# Nanobody against a DUF3168 domain protein: what each substitution did at the interface

The target is a DUF3168 domain-containing protein from Rhodobacterales, and the binder is a nanobody of 115 residues. Every structure and every effect described here was computed by a structure prediction model, and none of it has been tested at the bench. Whether any of these designs really binds is unknown.

Target sequence: MSYATSAALQMAIYDALQSDSAVSSVLSGHIYDALPSGSLPAIYALIGTEEARDRSDKTHSATLYLVTIRVISESAGFVGAKQAAGAICDAILGSNMVMTRGAISGCWFDRAYARSLKSGGREVSLRFRFHVDDRAITTV

Starting nanobody: QVQLVESGGGLVQAGGSLRLSCAASGFTVSTHAMAWYRQAPGKEREWVAAIYTPGGRTKYADSVKGRFTISRDNAKNTVYLQMNSLKPEDTAVYYCYVNIGLAYWGQGTQVTVSA

Here is the predicted structure of the unmutated complex.
């Protein structure tokens, strides 16, 4: 198992979300891998927690990544957050990601949940599964 | 079904040029990011170039910037890699790639650059 492709995956996710027009229309580019200091936008996405699991076999080096993306909205209702979450799903599953190290061999929606926040806002949390090959062992 | 078929590889002298083609079927090349990867024997697979949607924005590995150009022809449902100023270190099998929920790879085309 290798964690060496984790940064490349996070950058591919970030680039796919920032370059997607539907995501941009809802989030106005407010996509973060770490919460900025200071005031936050009314709606934004965090590329959040990651879990990596070995999925290598005798001929392929592979890692399963479970990546959480959280949509945070200050609005009292879920519609805005769910619209942003839908756009994120389409962008991630619509396949505008290319990794500069390793390659995505598969990408799936895993689960989502929606909850109210203590602040009075709303969260929609999305988790995706990425199978990532780092090294191909090819028999010709 | 999704299929990618590469062609255009061969033997070329250093400083020469080749154009690789990736004919796609089962999906539309204009709606998905596509890429070229390469692998030399005994080495890790290496990303070479990508073309994105919409708008056709491109990115290149530092090792090929200024020498290689990725493009697509939507009418032919085909992606190309124009390789100029080829070097012996460009010798590899070149693979076309798309991710449509699952990764699809072509069979590869051999490029050999002799000194």
């Amino acid at each position: 198992m290798s964690y060496a492709t984790s940064a490349a995956l996070q950058m591919a996710i970030y680039d796919a979300l920032q370059s997607d027009s539907a995501v941009s229309s809802v989030l106005s580019g407010h996509i973060y891998d770490a919460l900025p200091s200071g005031s936050l936008p009314a709606i934004y996405a965090l590329i959040g927690t990651e879990e990596a699991r070995d999925r290598s076999d005798k001929t392929h080096s592979a890692t399963l990544y479970l990546v959480t993306i959280r949509v945070i909205s200050e609005s009292a209702g879920f519609v805005g957050a769910k619209q942003a979450a839908g756009a994120i799903c389409d962008a991630i599953l619509g396949s505008n990601m290319v990794m500069t190290r390793g390659a995505i061999s598969g990408c799936w929606f895993d689960r989502a949940y929606a909850r109210s926040l203590k602040s009075g806002g709303r969260e929609v949390s999305l988790r995706f599964r990425f199978h990532v090959d780092d090294r191909a062992i090819t028999t010709v | 079904q999704v299929q990618l078929v590469e062609s255009g590889g061969g033997l070329v002298q250093a400083g020469g040029s080749l154009r690789l083609s990736c004919a796609a079927s089962g999906f539309t090349v204009s709606t998905h990011a596509m890429a070229w990867y390469r692998q030399a024997p005994g080495k890790e697979r290496e990303w070479v170039a990508a073309i994105y949607t919409p708008g056709g924005r491109t990115k290149y590995a530092d090792s090929v910037k200024g020498r290689f150009t990725i493009s697509r022809d939507n009418a032919k449902n085909t992606v190309y890699l124009q390789m100029n100023s080829l070097k012996p270190e460009d010798t590899a099998v070149y693979y076309c790639y798309v991710n449509i929920g699952l990764a699809y790879w072509g069979q590869g085309t051999q490029v050999t650059v002799s000194a």

Numbering runs sequentially along each chain, so the nanobody positions are not Kabat or IMGT numbers.

In the starting model, the nanobody sat on a target loop running from Gly94 to Gly102 and on the strand that follows it, Ala103 to Trp108. CDR1 and CDR2 covered the loop. His32 hydrogen-bonded to Ser95, Ala33 paired with Ser95 backbone to backbone, Tyr52 lay against Asn96, and Ala35, Trp47 and Ala50 surrounded Val98. CDR3 ran along the strand, with backbone pairing from Gly101 to Cys107 and from Ala103 to Ser105. At one edge, Arg57 and Lys59 formed salt bridges with Asp15 on a target helix.

Each design below changed two positions in the parent sequence, meaning the best version so far.

## T31L/L102M

Thr31 in CDR1 had no steady contact with the target. Leu102 in CDR3 made only slight contact with Ser105, Gly106 and Trp108. This design put leucine at the first position and methionine at the second.

The predicted effect was negative, so the parent sequence stayed as it was. The model did not settle on a reliable placement for the variant, so no new contacts can be read from it. Both old residues touched the target little or not at all, and the contacts don't explain the loss.

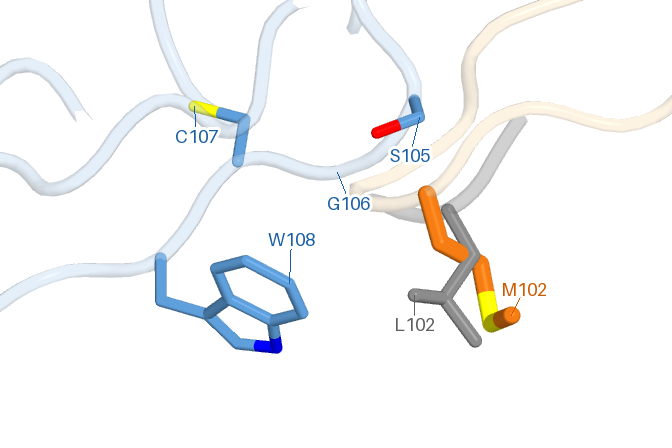
L102M in CDR3, with the old side chain in gray, the new one in orange and target residues Ser105, Gly106, Cys107 and Trp108 in blue, the variant laid onto the earlier design's pose. Here and below, any dashes link polar atoms that lie close in one sampled model; the discussion ignores those that don't recur across predictions.

## T53S/L102Y

Thr53 in CDR2 used its backbone to hydrogen-bond Asn96 of the target. Leu102 was again the lightly placed CDR3 residue near Ser105, Gly106 and Trp108. Here Thr53 became serine and Leu102 became tyrosine.

This one was predicted to bind more weakly than the parent sequence, which was kept. Its pose was too uncertain to show what replaced the old contacts. Serine is a close relative of threonine, while tyrosine is much larger than leucine, so the CDR3 change may have cost more. The pair was never separated, so that is only a suspicion.

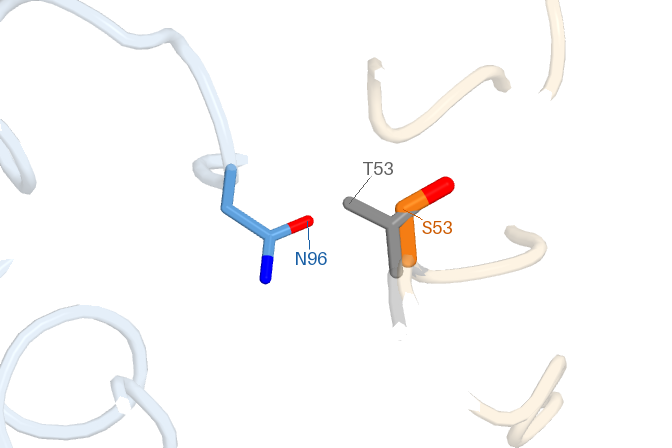
T53S in CDR2 beside target residue Asn96, the variant laid onto the earlier design's pose.

## G55D/A103G

Gly55 in CDR2 had no steady target contact. Ala103 in CDR3 paired with Ser105 backbone to backbone and also rested its small side chain on that residue. The design introduced aspartate at 55 and glycine at 103.

The predicted effect was positive, and both substitutions were carried into the parent sequence. Gly103 kept the backbone pairing with Ser105 but lost the side-chain contact, while Asp55 still touched nothing steadily. Elsewhere, Thr53 added a side-chain hydrogen bond to Asn96, and Tyr97 now lay against Ala103 of the target. Those gains may account for the improvement, but the model doesn't show which substitution brought them about.

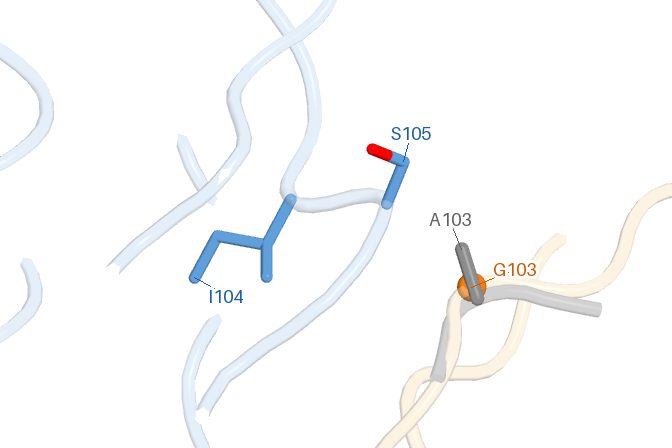
A103G in CDR3 beside target residues Ile104 and Ser105.

## T31Y/Y97L

Thr31 still had no steady contact. Tyr97 in CDR3 lay against Ala103 of the target, and its side chain hydrogen-bonded to the backbone of Ile104. The substitutions were tyrosine at 31 and leucine at 97.

This design was expected to hurt binding badly, and the parent sequence was unchanged. No dependable new pose emerged. Leucine has no polar group with which to replace tyrosine's hydrogen bond to Ile104, which probably contributed.

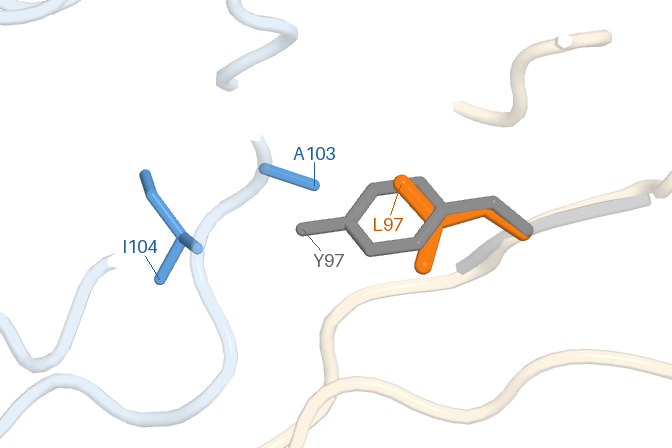
Y97L in CDR3 beside target residues Ala103 and Ile104, the variant laid onto the earlier design's pose.

## Y52L/L102I

Tyr52 in CDR2 lay across Asn96 and Val98 of the target loop. Leu102 kept its slight contacts on the strand. Leucine replaced the tyrosine, and isoleucine replaced the leucine.

The design was predicted to bind much more weakly, so neither change was kept. The new contacts could not be assigned with confidence. Leucine is greasy but lacks an aromatic ring, and losing that flat surface over Asn96 and Val98 is a plausible part of the cost. L102I changes only the shape of the side chain, though its share is unknown.

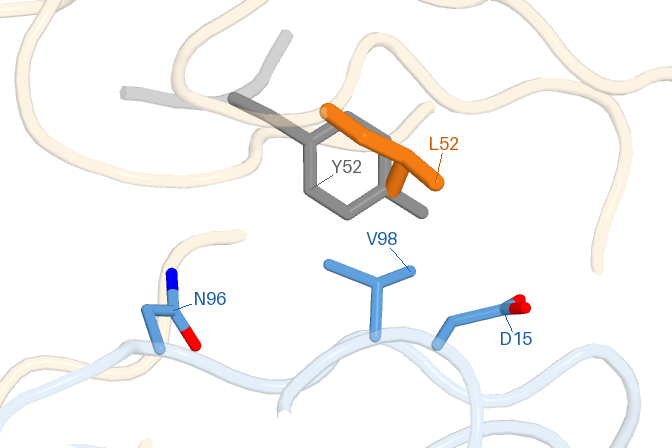
Y52L in CDR2 beside target residues Asp15, Asn96 and Val98.

## T31Y/L102R

This design brought tyrosine back to position 31, where threonine touched nothing steadily. It paired that with arginine at position 102, in place of the leucine near Ser105, Gly106 and Trp108.

The predicted effect was strongly negative, and the parent sequence carried on without either change. The binding pose was again unreliable. Arginine puts a long, charged side chain where a modest greasy one had been, and that may suit this stretch poorly.

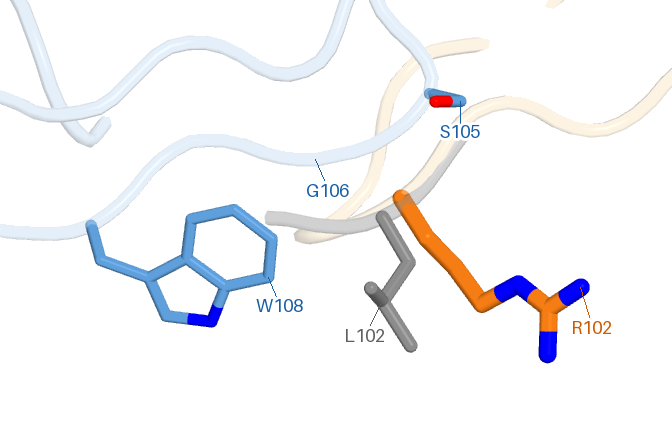
L102R in CDR3 beside target residues Ser105, Gly106 and Trp108.

## Y52R/I100N

Tyr52 covered Asn96 and Val98, as before. Ile100 in CDR3 made only a light contact with Ser95. The design placed arginine at 52 and asparagine at 100.

It was expected to hurt a great deal, and the parent sequence stayed put. The model offered no trustworthy view of either new side chain. Arginine is long enough to reach across the loop, but it brings charge in place of an aromatic ring beside Val98, which is a likely weakness. The part played by I100N can't be separated.

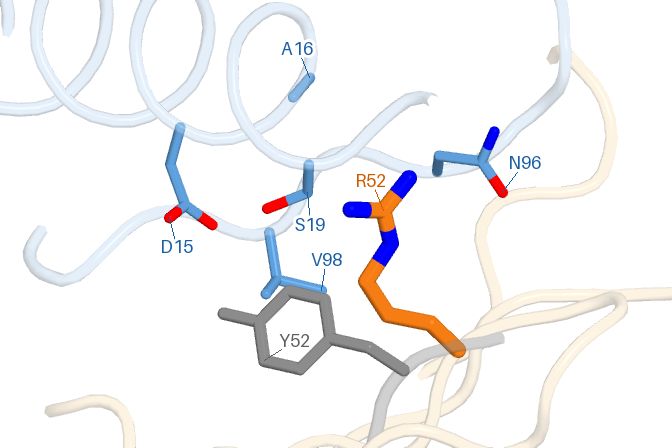
Y52R in CDR2 beside target residues Asp15, Ala16, Ser19, Asn96 and Val98.

## T31Y/T53R

Thr31 had no steady contact. Thr53 held Asn96 with two hydrogen bonds, one from its backbone and one from its side chain. The design put tyrosine at 31 and arginine at 53.

It was predicted to bind much more tightly, and both substitutions joined the parent sequence. Arg53 kept the backbone hydrogen bond to Asn96, lay against that residue, and used its side chain to hydrogen-bond the backbone of Gly94. Tyr31 gained only a slight contact with Gly94. His32 now had both a hydrogen bond and packing contact with Ser95, while Gly101 lost a backbone hydrogen bond to the same residue. Arginine's longer, polar side chain probably explains the added reach to Gly94, though the two substitutions were only tested together.

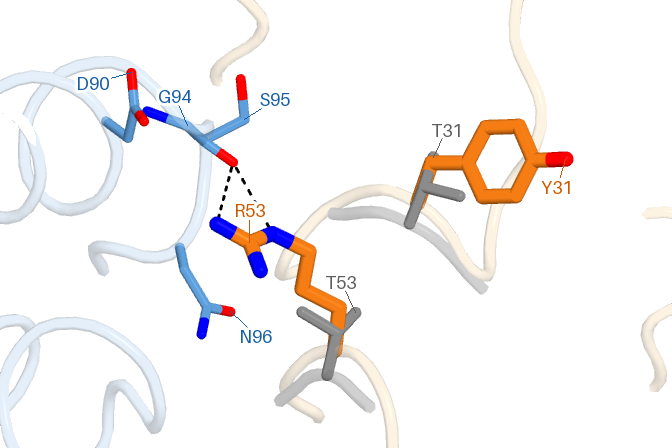
T53R and T31Y beside target residues Asp90, Gly94, Ser95 and Asn96.

## K59F/Y97Q

Lys59 in CDR2 formed a salt bridge with Asp15 on the target helix. Tyr97 lay against Ala103 and hydrogen-bonded to the backbone of Ile104. Phenylalanine went in at 59 and glutamine at 97.

The predicted effect was strongly negative, so the parent sequence kept its lysine and tyrosine. The pose was not reliable enough to list new contacts. Phenylalanine carries no charge and cannot form the salt bridge with Asp15, a likely part of the loss. Glutamine is polar but has no ring, so it could not restore tyrosine's aromatic surface.

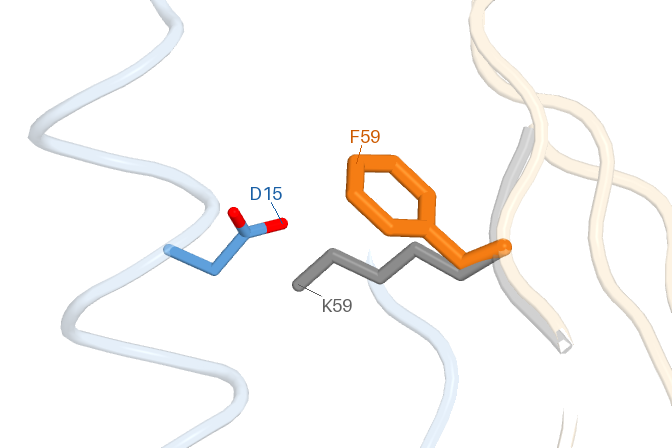
K59F in CDR2 beside target residue Asp15, the variant laid onto the earlier design's pose.

## H32Y/Y52M

His32 in CDR1 hydrogen-bonded to Ser95 and rested against it. Tyr52 covered Asn96 and Val98. Tyrosine replaced the histidine, and methionine replaced the tyrosine.

This design was predicted to bind far more weakly, and neither change was kept. It gave no clear replacement contacts. Methionine, like leucine, is greasy without being aromatic, so the missing ring at position 52 is again a reasonable suspect. Whether H32Y did harm of its own cannot be told.

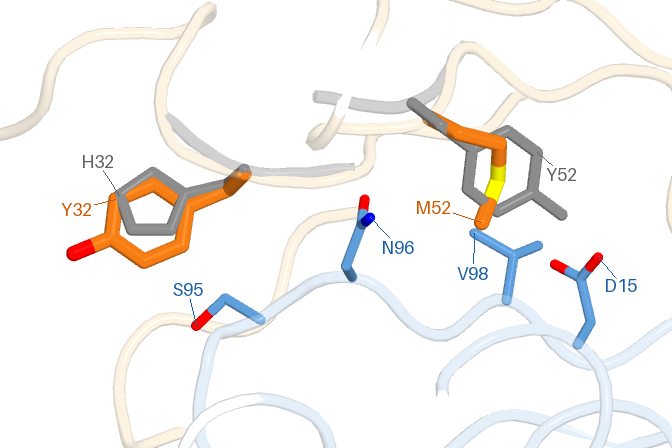
Y52M and H32Y beside target residues Asp15, Ser95, Asn96 and Val98, the variant laid onto the earlier design's pose.

## A35T/N99Q

Ala35 in CDR1 sat against Val98. Asn99 in CDR3 hydrogen-bonded to Ser95 through its backbone and lay against Ile104. The design used threonine at 35 and glutamine at 99.

It was expected to hurt badly, leaving the parent sequence as it was. The interface was not modelled with confidence. Both new side chains are larger than the ones they replaced, so crowding is a possible cause at either position.

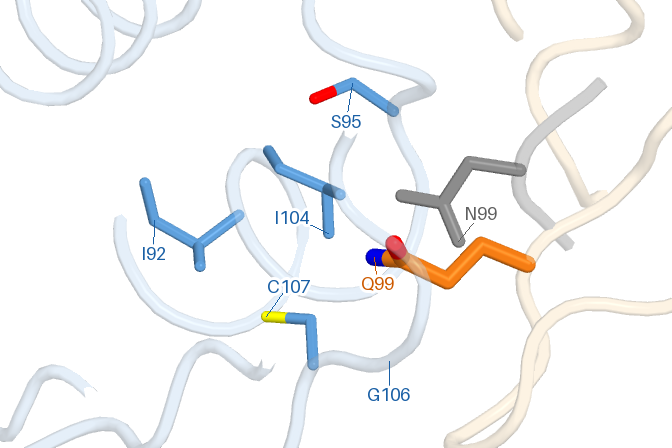
N99Q in CDR3 beside target residues Ile92, Ser95, Ile104, Gly106 and Cys107.

## I100V/G103S

Ile100 touched Ser95 lightly. Gly103, carried in from the earlier design, paired with Ser105 backbone to backbone. Valine went in at 100 and serine at 103.

The predicted effect was negative by a wide margin, and Ile100 and Gly103 were retained. No dependable contacts were seen for the variant. I100V is a mild trim of a greasy side chain, while G103S adds a polar side chain where there was none. The second looks more suspect, but the contacts don't settle it.

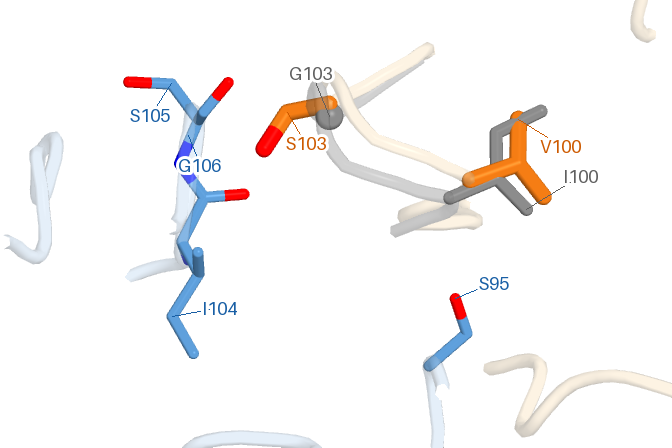
G103S and I100V beside target residues Ser95, Ile104, Ser105 and Gly106, the variant laid onto the earlier design's pose.

## Y97F/L102F

Tyr97 still combined its contact with Ala103 and its side-chain hydrogen bond to the backbone of Ile104. Leu102 still brushed Ser105, Gly106 and Trp108. Both became phenylalanine.

The design was predicted to bind much more weakly, and the parent sequence held. The variant's placement was doubtful. Phenylalanine keeps the ring of tyrosine but lacks its hydroxyl group, so it cannot make the hydrogen bond to Ile104. That probably mattered, alongside an unknown cost from the bulkier residue at 102.

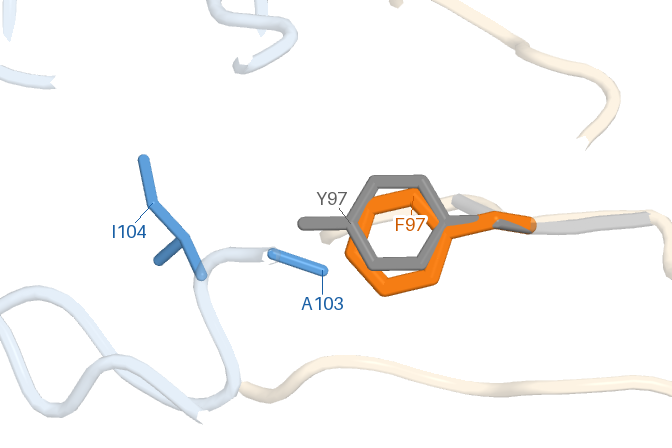
Y97F in CDR3 beside target residues Ala103 and Ile104, the variant laid onto the earlier design's pose.

## Y97F/N99S

The same tyrosine-to-phenylalanine change was paired here with serine at position 99, where asparagine hydrogen-bonded to Ser95 through its backbone and lay against Ile104.

It was expected to hurt severely, so both original residues stayed. Once more, the model gave no firm pose. The missing hydroxyl at 97 is again a likely contributor, and serine's smaller side chain offers less surface to Ile104.

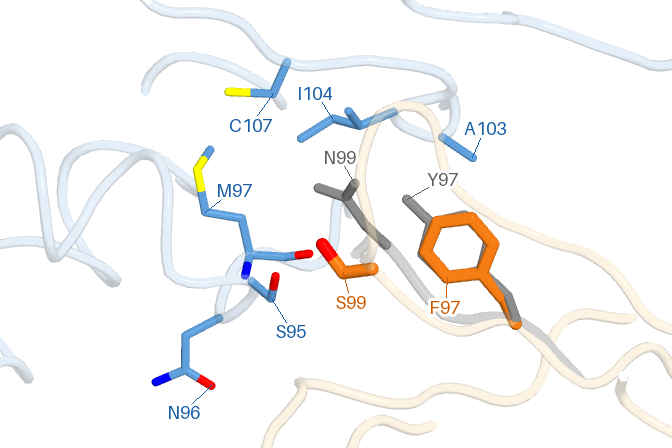
N99S and Y97F beside target residues Ser95, Asn96, Met97, Ala103, Ile104 and Cys107, the variant laid onto the earlier design's pose.

## A33Q/G101Q

Ala33 in CDR1 paired with Ser95 backbone to backbone and sat against Asn96. Gly101 in CDR3 paired in the same way with Cys107. Glutamine was placed at both positions.

The predicted effect was strongly negative, and the parent sequence was not altered. No reliable arrangement could be described. Two tiny residues had become long, polar ones at points of close backbone contact, so crowding is the likeliest reason.

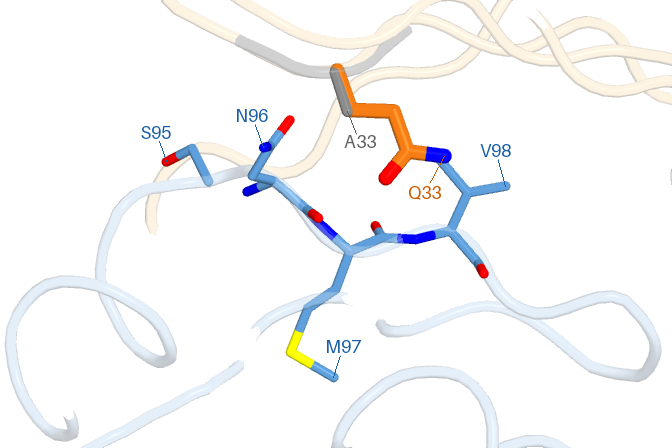
A33Q in CDR1 beside target residues Ser95, Asn96, Met97 and Val98, the variant laid onto the earlier design's pose.

## A35M/Y52S

Ala35 sat against Val98, and Tyr52 covered Val98 and Asn96. Methionine replaced the alanine, and serine replaced the tyrosine.

This was predicted to bind far more weakly, and the parent sequence remained in place. The resulting contacts were unclear. Serine gives up nearly all of tyrosine's surface, while methionine adds bulk at 35, and either could have upset the fit around Val98.

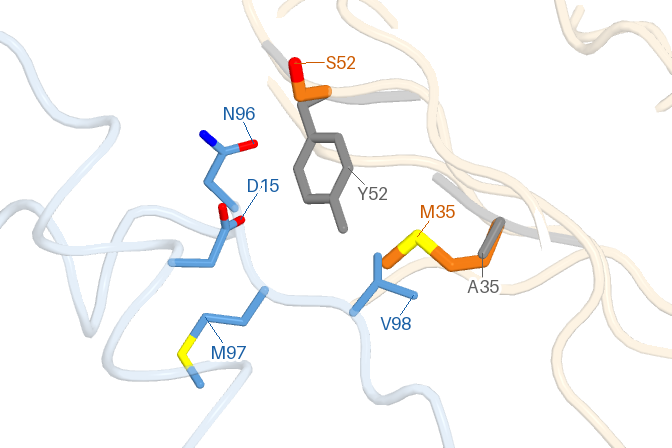
Y52S and A35M beside target residues Asp15, Asn96, Met97 and Val98, the variant laid onto the earlier design's pose.

## A33N/M34F

Ala33 held its backbone pairing with Ser95 and its contact with Asn96. Its neighbor Met34 only grazed Val98. Asparagine went in at 33 and phenylalanine at 34.

The design was expected to hurt substantially, so neither substitution was adopted. The model again lacked a confident placement. Asparagine is larger and more polar than alanine, which may not suit the tight contact at 33, and the effect of M34F alone is unknown.

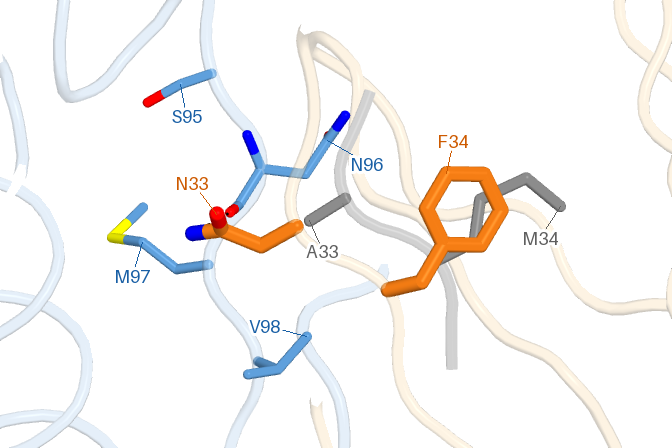
A33N and M34F in CDR1 beside target residues Ser95, Asn96, Met97 and Val98.

## The best design overall

The best design was the one that came out of T31Y/T53R, built on G55D/A103G. It carried all four substitutions and was predicted to bind far more tightly than the starting nanobody.

Final nanobody: QVQLVESGGGLVQAGGSLRLSCAASGFTVSYHAMAWYRQAPGKEREWVAAIYRPDGRTKYADSVKGRFTISRDNAKNTVYLQMNSLKPEDTAVYYCYVNIGLGYWGQGTQVTVSA

Its modelled interface was confident. Besides the contacts already described, framework residue Glu44 formed a salt bridge with Arg101 of the target, and Arg57 hydrogen-bonded to Ser19 as well as bridging to Asp15.

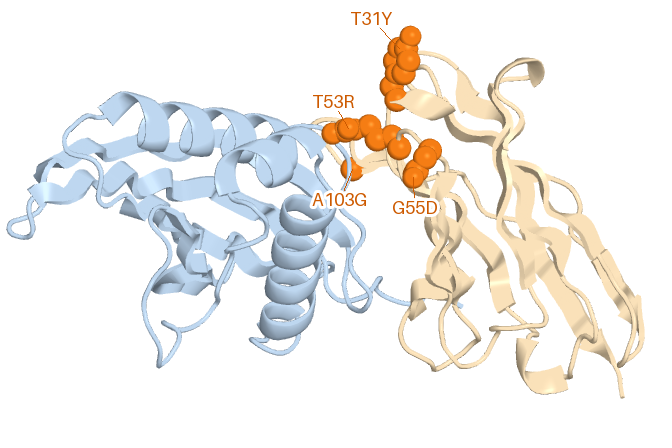
The whole final complex, with the target in pale blue, the binder in pale orange and the side chains that differ from the start as orange spheres.

## What this target wants from a binder

The predictions favor a nanobody that grips the Gly94 to Gly102 loop with CDR1 and CDR2 while CDR3 pairs along the Ala103 to Trp108 strand. Almost all the lessons come from paired substitutions, so they are leads rather than proofs.

On the loop, position 52 seems to want tyrosine: leucine, arginine, methionine and serine all appeared in designs predicted to be much weaker. Position 53 favors a long, polar side chain, with arginine reaching Gly94 while still holding Asn96. Tyrosine at 31 is acceptable alongside Arg53, but its own value is unproven. Positions 33 and 35 favor alanine, and larger residues there are best avoided.

On the strand, position 97 seems to need both the ring and the hydroxyl of tyrosine, since leucine, glutamine and phenylalanine all featured in losing designs. Asparagine at 99 and glycine at 101 are worth keeping. Glycine at 103 looks safe, although its benefit was never separated from that of G55D. Leu102 touches the target only lightly, yet every design that replaced it was predicted to be worse, so it is best left alone.

At the helix edge, the target's Asp15 calls for positive charge, supplied here by Arg57 and Lys59. The one design that removed the charge at 59 was predicted to be much weaker, though it also changed Tyr97.